# A nanobody against a DUF3253 domain, swap by swap

A tryptophan on a helix marked the site on this DUF3253 domain-containing protein from *Aquiflexum gelatinilyticum*. Nearby lay a glutamate, an arginine and several aliphatic side chains, with loops at the edges. All structures and binding changes here came from a computational model, not from measurement.

Target: MANFPDSENPNILTLAIMEMCRVRKGEEFRPEDVVKWLFPESWEYFVEDVHAAMDDLQKKGKIEVLENGEPVCSEGFANADLRIRSKS

Starting nanobody: QVQLVESGGGLVQPGRSLRLSCAASGYTVSDSHVAWYRQAPGKQRELVASIFSSGITSYADSVKGRFTISRDNGKNTVYLQMNSLKPEDTAVYYCNVPEINYWGQGTQVTVSS

Backbone model:
């Protein structure tokens, strides 16, 4: 079948970020916390991927990204100590 | 006290099916992220399938189209239906609730002729 169903499912990291937003009930968390959830023995290999998923969700207005408690634009970050919070 | 009990493993021939169960007590899995992992001897534990609180599912590439994760909220149980089993699927299978970092004892699946 040439018409493979388009995924209505975002990648697993996007799904997991939104899941942690639900669980944390507005409390902030690190993007690394998400990959530690899914891949506890290998999470370090997914750090760049979860930051990309975070950036995508922020651009779509689904989450806030914070640095030192202040909203920031996460594009182009490296080694930043970033936090995620659900939008109210 | 939280308890997750995996069952349904066994020895089967290639091409056959098994259904694994993860029965939960002390914790409700109907609105939680639940995942199945597997670990073959000498390898790291690998994520096989997830079912999220929304009901959306995700699968490792190696099992897509063959395995299905589901849950029965009336029994507080999550299932892994494993079809078209291959020798490569031989492993101990664990269920996990990442939110609370709780793992069951695992159930052995062996696929061999």
């Amino acid at each position: 079948m040439a018409n493979f169903p388009d995924s209505e499912n975002p990648n697993i990291l996007t799904l997991a970020i939104m899941e942690m937003c639900r669980v944390r009930k507005g409390e902030e968390f690190r993007p690394e916390d998400v990959v530690k959830w899914l891949f506890p023995e290998s999470w370090e290999y997914f750090v760049e991927d979860v930051h990309a998923a975070m950036d995508d969700l922020q651009k779509k207005g689904k989450i806030e990204v914070l640095e030192n408690g202040e909203p920031v634009c996460s594009e182009g970050f490296a080694n930043a100590d970033l936090r995620i919070r659900s939008k109210s | 006290q939280v308890q997750l009990v995996e069952s349904g493993g066994g020895l089967v021939q290639p091409g056959r099916s098994l259904r694994l169960s993860c029965a939960a007590s002390g914790y409700t899995v109907s609105d939680s992220h639940v995942a199945w992992y597997r670990q073959a001897p000498g390898k790291q534990r690998e994520l096989v399938a997830s079912i999220f609180s929304s009901g959306i599912t995700s699968y490792a590439d190696s099992v897509k189209g063959r395995f299905t994760i589901s849950r029965d909220n009336g029994k507080n149980t999550v299932y892994l239906q494993m079809n078209s089993l291959k020798p490569e699927d031989t492993a101990v299978y664990y269920c996990n609730v990442p939110e609370i970092n709780y793992w069951g004892q695992g159930t052995q699946v062996t696929v061999s002729s």

Numbering runs sequentially along each chain, without an antibody scheme. Initially the binder's CDR2 lay against target I12, L15, A16, E19 and R22, its CDR3 met R22, V23 and W37, and its framework reached L38, F39 and E41. Each mutant was compared with the parent sequence, the best design up to that point.

## Y59W

Binder Y59, in CDR2, had no lasting contact with the target. For the Y59W variant, predicted affinity stayed about level, and the swap was not kept. The indole found no partner either. Elsewhere, binder L47 gained contact with target I12, while binder D31 lost its backbone hydrogen bond to target R22.

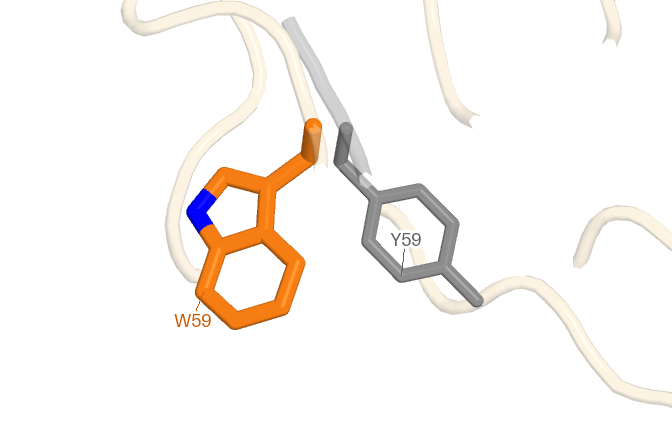
Y59W, with no target residue close enough to draw; close-ups show the old side chain in gray, the new in orange and target residues in blue. Only one of the repeated predictions is pictured each time, with dashes for its possible hydrogen bonds; the discussion ignores those that don't recur across predictions.

## E99D

Binder E99, in CDR3, formed a salt bridge with target R22 and leaned on V23. Carrying E99D, the binder formed a weaker predicted interaction than the parent sequence. It could not be placed reliably, so any explanation is tentative: the shorter acid may have struggled to reach R22 in this background.

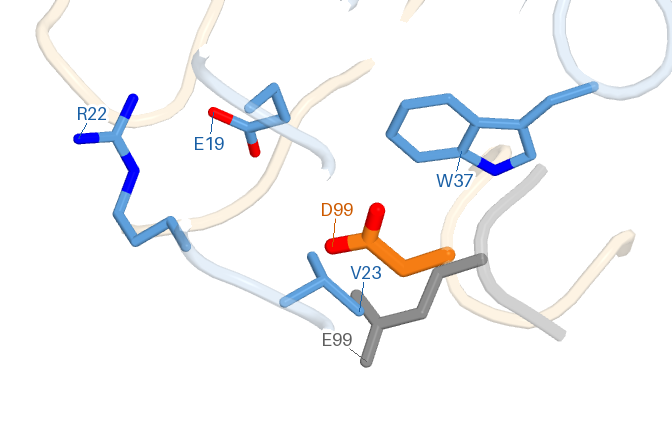
E99D with target E19, R22, V23 and W37.

## P98K

Binder P98, also in CDR3, rested against target W37 and hydrogen-bonded to it through the backbone. Bearing P98K, the binder was predicted to bind more strongly, and this became the parent sequence. Lysine kept those contacts and added a hydrogen bond to the W37 backbone, although binder D31 lost its bond to target R22. The long chain probably helped by lying along the indole while offering a donor.

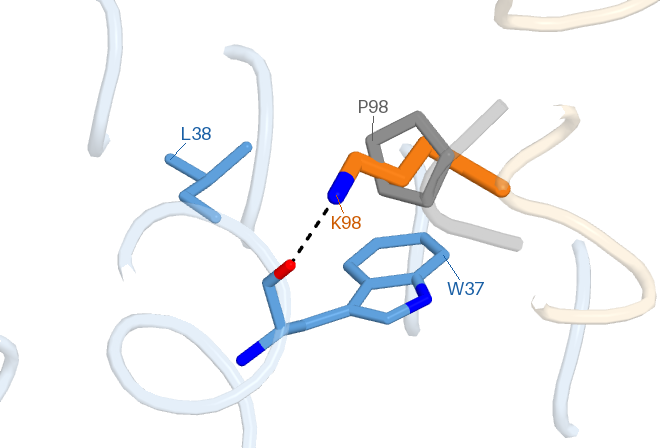
P98K with target W37 and L38.

## E99T

Binder E99 still paired with target R22 and touched V23. With E99T, modelled recognition deteriorated sharply. No trustworthy binding mode emerged, plausibly because a short, neutral threonine cannot form the salt bridge.

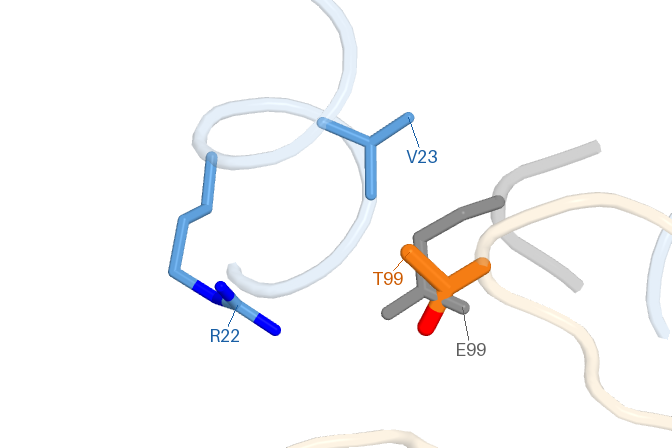
E99T with target R22 and V23.

## K98S

Binder K98 lay along target W37 and hydrogen-bonded to it. For K98S, predicted affinity fell steeply, and the binder's placement became uncertain. Serine probably lacked the nonpolar surface that both proline and lysine had offered the indole.

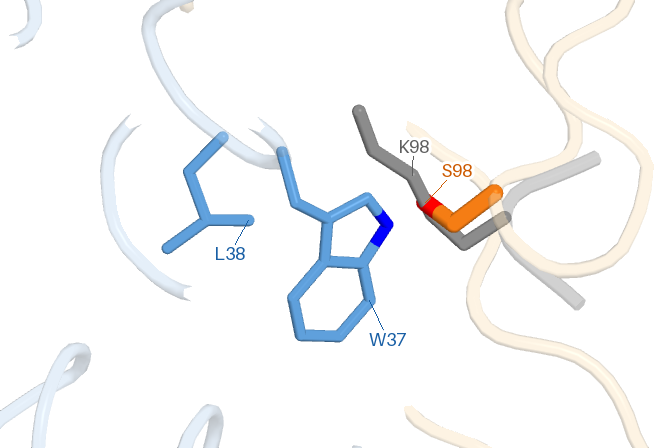
K98S with target W37 and L38.

## S53G

Binder S53, in CDR2, hydrogen-bonded to target E19 and R22, and its backbone also bonded to E19. The S53G mutant formed a much weaker computed interaction, with no dependable orientation. Glycine removed the hydroxyl serving both charged residues and may also have loosened the loop.

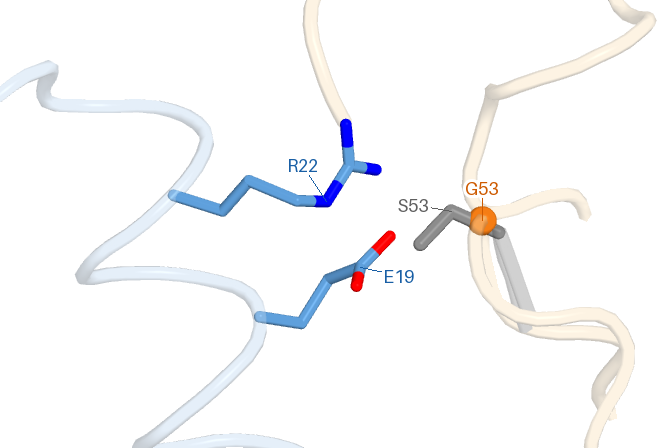
S53G with target E19 and R22.

## F52A

The ring of binder F52, in CDR2, covered target I12, L15 and E19. Bearing F52A, the binder was expected to bind far less strongly. The model could not settle on a complex, presumably because a methyl group left that helical face uncovered.

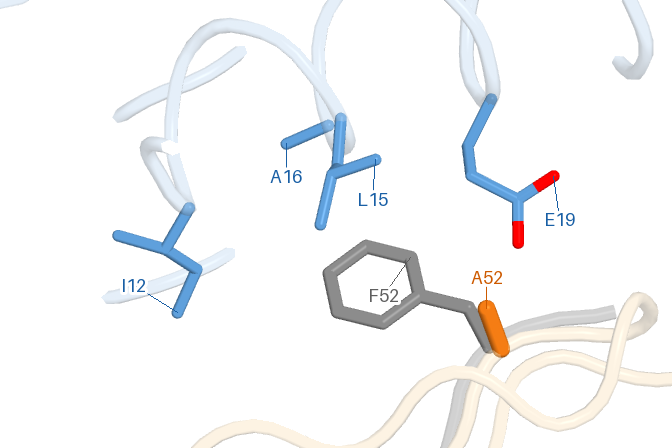
F52A laid onto the earlier design's pose, with target I12, L15, A16 and E19.

## Y59W with K98 present

Binder Y59 still had no steady partner. When Y59W was made in this background, predicted recognition improved, and the swap was carried forward. W59 now lay against target E8 and N9, with a backbone hydrogen bond to N9. The broader ring seemingly extended the interface onto this loop, though the contacts did not reveal why that happened only alongside K98.

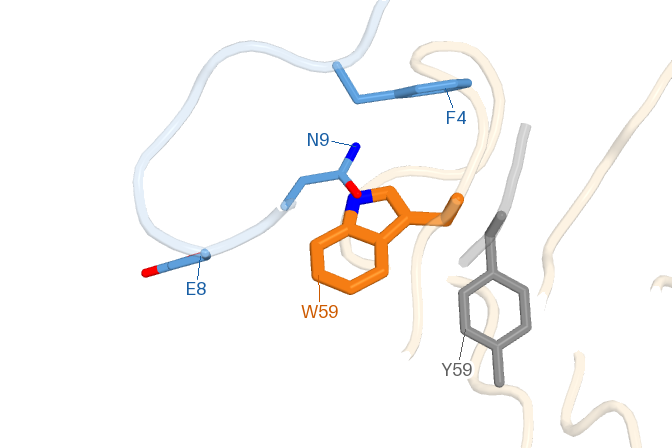
Y59W with target F4, E8 and N9.

## S58R

Binder S58, in CDR2, sat against target I12. For S58R, computed affinity dropped far below that of the parent sequence. No reliable arrangement was found; a long, charged side chain probably crowded this nonpolar spot.

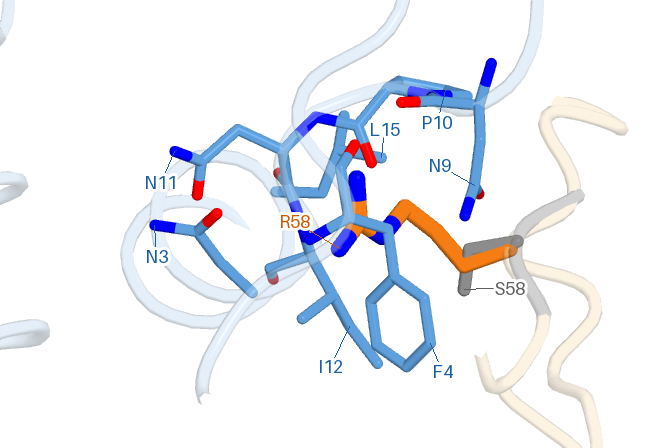
S58R laid onto the earlier design's pose, with target N3, F4, N9, P10, N11, I12 and L15.

## S50F

Binder S50, in CDR2, only grazed target I12. Carrying S50F, the binder formed a predicted interaction that roughly matched that of the parent sequence, which was retained. The ring reached target I12, W37 and L38, and the binder shifted. Its H33 gained a hydrogen bond to target E19 and contact with W37, and its Y37 met target P40. However, the backbone bonds from binder S53 to E19 and K98 to W37 disappeared, as did the E99 salt bridge. Gains and losses apparently cancelled.

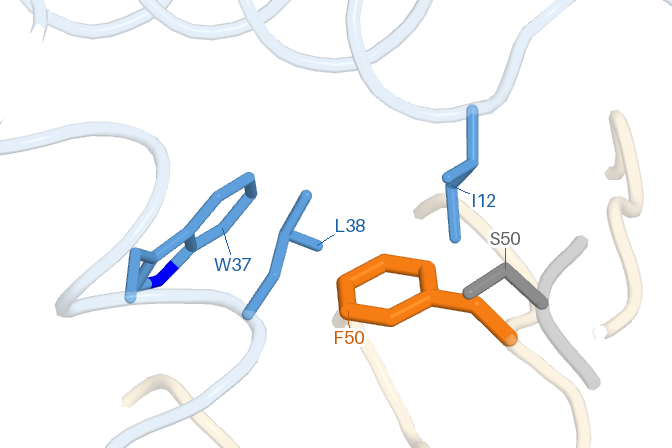
S50F with target I12, W37 and L38.

## T57D

Binder T57, in CDR2, brushed target N9 and P10. Bearing T57D, the binder was predicted to bind much less strongly. Its position became unreliable, and such faint contacts explained little. Repulsion from the loop carrying target D6 and E8 was one possibility.

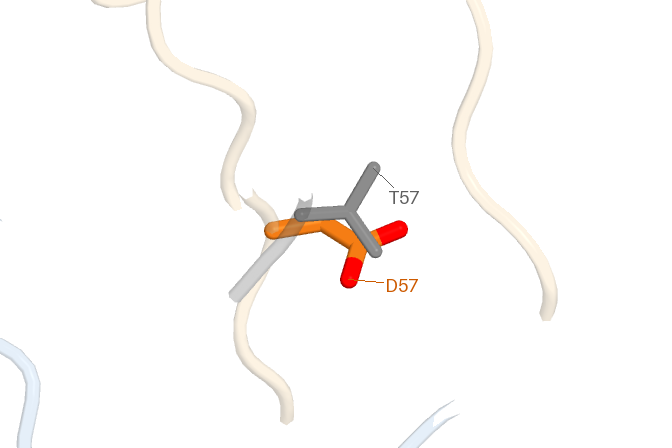
T57D, with no target residue close enough to draw.

## E99D with W59/K98 present

Binder E99 lay against target R22 and V23, salt-bridged to the arginine. When E99D was made here, predicted recognition improved greatly, giving a new parent sequence. D99 kept the salt bridge and the V23 contact despite lying near the like-charged target E19, and binder S53 gained packing against R22. The shorter acid may have fitted more snugly once K98 and W59 were in place, but the contacts did not fully explain the reversal from its earlier result.

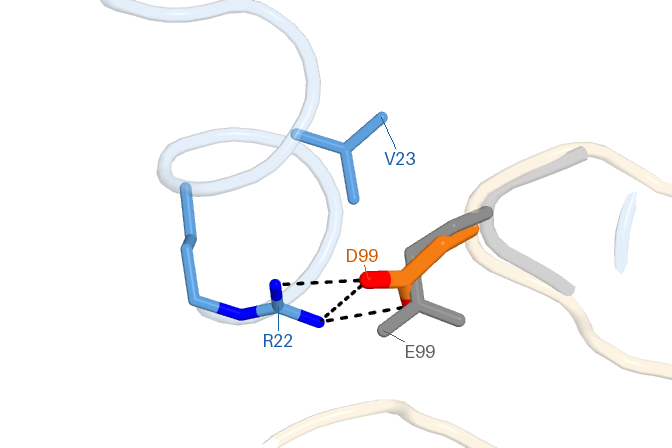
E99D with target R22 and V23.

## F52V

Binder F52 now rested on target L15 and E19. For F52V, modelled affinity fell sharply, with no convincing complex. Valine was hydrophobic but probably too short to cover the helix as the ring had.

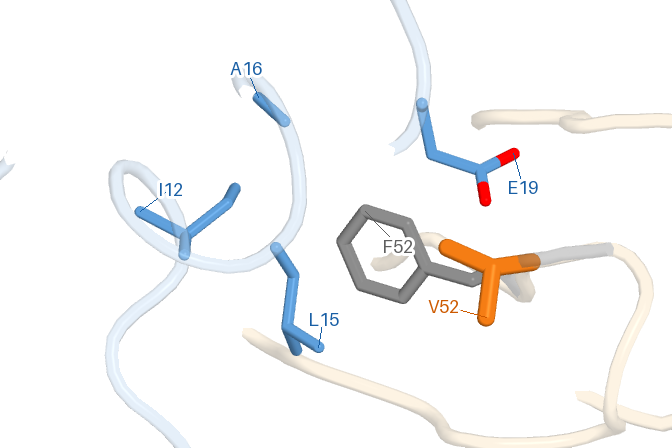
F52V laid onto the earlier design's pose, with target I12, L15, A16 and E19.

## D31S

Binder D31, in CDR1, by now made only glancing contact with target R22. The D31S mutant's predicted interaction about equalled that of the parent sequence, so it was not adopted. Serine stayed equally peripheral, while binder S58 picked up target P10. The charge at this position seemed to contribute little.

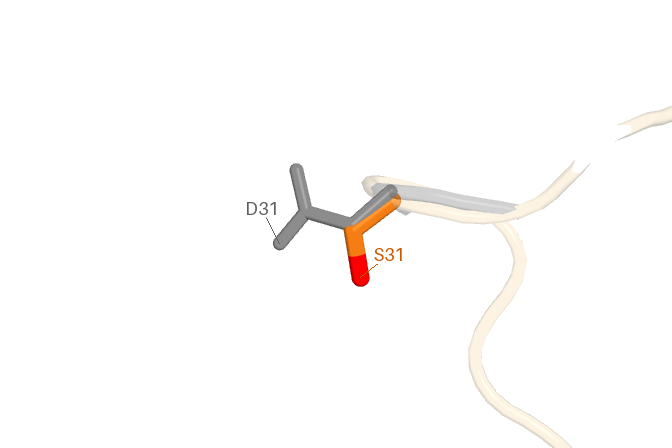
D31S, with no target residue close enough to draw.

## N101W

Binder N101, in CDR3, lay at the fringe of target W37. Bearing N101W, the binder was computed to bind far less strongly. It could not be docked with confidence; the bulky indole may have disturbed how CDR3 met W37.

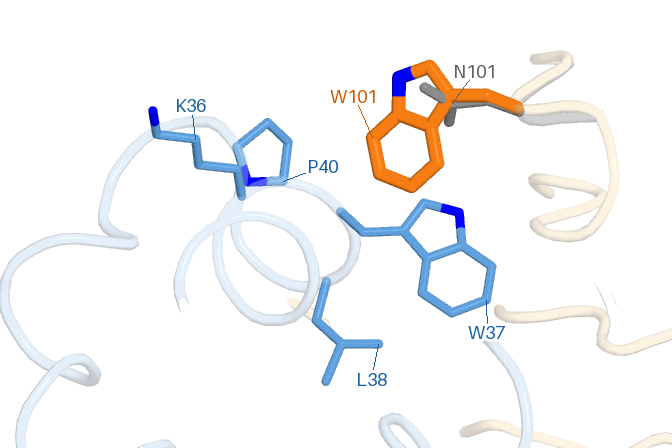
N101W laid onto the earlier design's pose, with target K36, W37, L38 and P40.

## S50L

Binder S50 again had just a slight contact with target I12. With S50L, predicted recognition deteriorated greatly. Leucine only skimmed target I12 and L38. Binder H33 gained a hydrogen bond to target E19, F52 met A16 and S58 met I12. Meanwhile binder S53 lost its backbone bond to E19 and its packing on R22, and I56 left target P10. Leucine apparently unsettled CDR2 without phenylalanine's compensating contacts, though the parent sequences also differed.

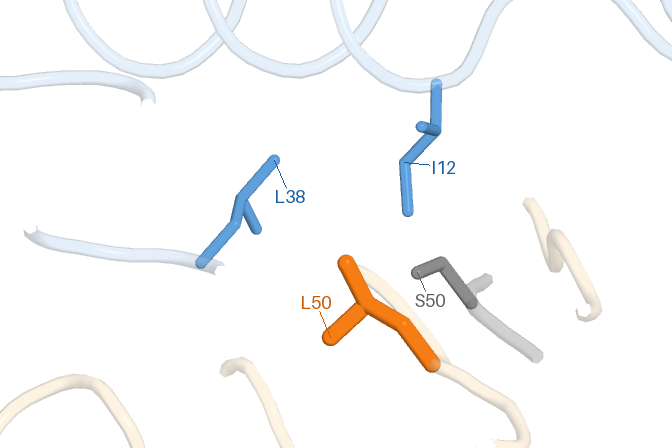
S50L with target I12 and L38.

## D99K

Binder D99 paired with target R22 and touched V23, close to E19. For D99K, expected affinity fell steeply, and no credible binding mode remained. The reversed charge probably turned attraction to R22 into repulsion.

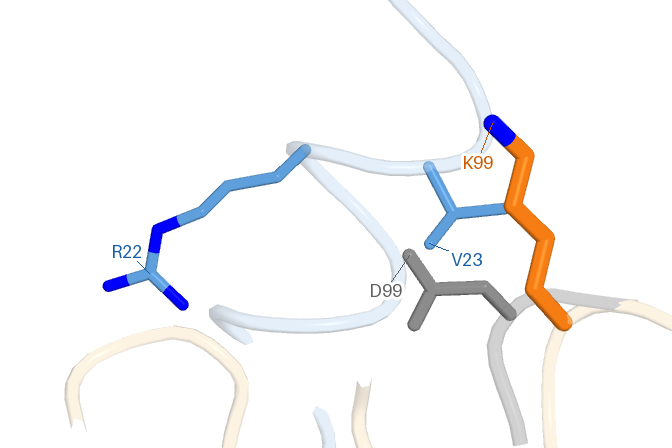
D99K with target R22 and V23.

## I56T

Binder I56, in CDR2, nestled against target P10 and L15. Carrying I56T, the binder formed a modelled interaction comparable to that of the parent sequence, which stayed in place. Threonine scarcely reached either residue, suggesting that this packing mattered little.

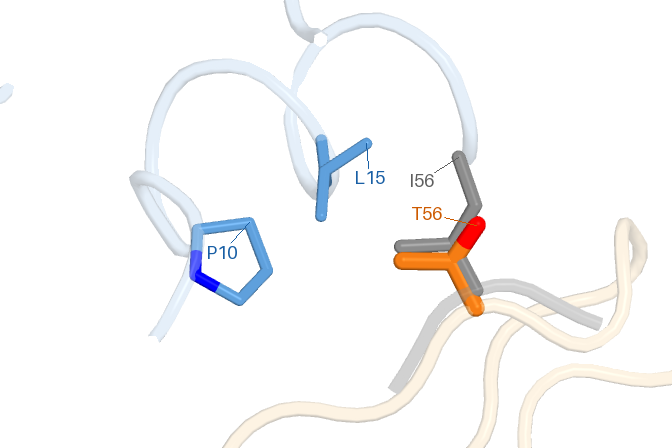
I56T with target P10 and L15.

## F52M

Binder F52 lay across target L15 and E19. Bearing F52M, the binder was predicted to bind much less strongly, and its placement was doubtful. Methionine offered length and hydrophobicity, so this result, with those for alanine and valine, pointed to a need for the flat, rigid ring.

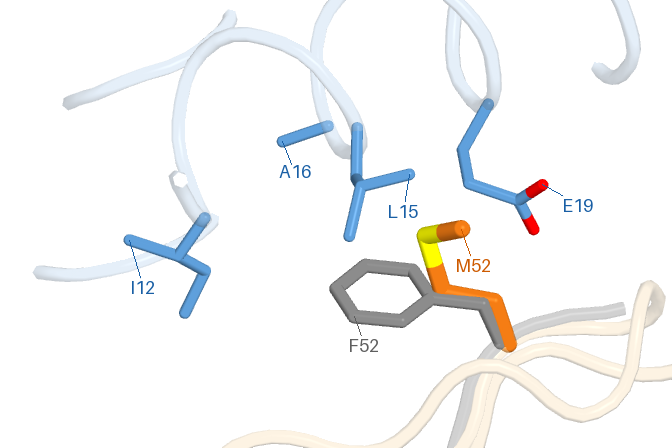
F52M laid onto the earlier design's pose, with target I12, L15, A16 and E19.

## The resulting design

The best design carried Y59W/P98K/E99D. It had a confidently modelled interface and was predicted to bind far better than the starting nanobody.

Final sequence: QVQLVESGGGLVQPGRSLRLSCAASGYTVSDSHVAWYRQAPGKQRELVASIFSSGITSWADSVKGRFTISRDNGKNTVYLQMNSLKPEDTAVYYCNVKDINYWGQGTQVTVSS

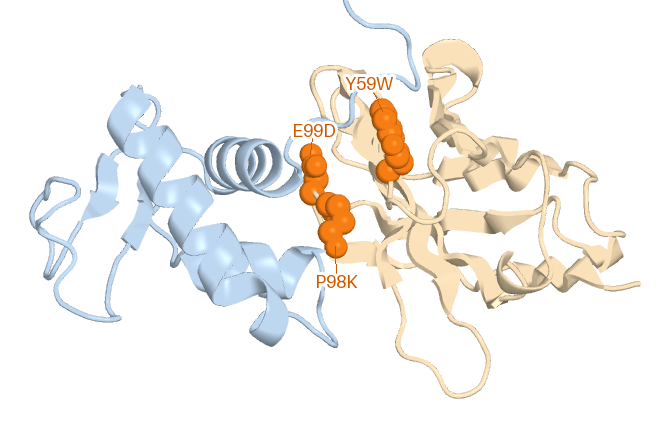
The whole final complex, with the target in pale blue, the binder in pale orange and side chains that differ from the start as orange spheres.

## What this target wants

The predictions favored phenylalanine at binder position 52 over target L15 and E19, with serine at 53 bonding to E19 and R22. In CDR3 they favored lysine at 98 along target W37 and an acid at 99 facing R22. Aspartate was preferred there only with K98 and W59 present, and tryptophan at 59 reached target E8 and N9 only after K98 arrived, so a rejected swap can merit retesting in a new background. Binder framework residues Y37, Q44, R45 and L47 met target I12, L38, F39 and E41, but were never varied.

Binder positions 31 and 56 tolerated small polar residues, and 50 accepted phenylalanine without net gain. The predictions argued against losing the ring at 52, the hydroxyl at 53 or the negative charge at 99, and against serine at 98, leucine at 50, aspartate at 57, arginine at 58 and tryptophan at 101.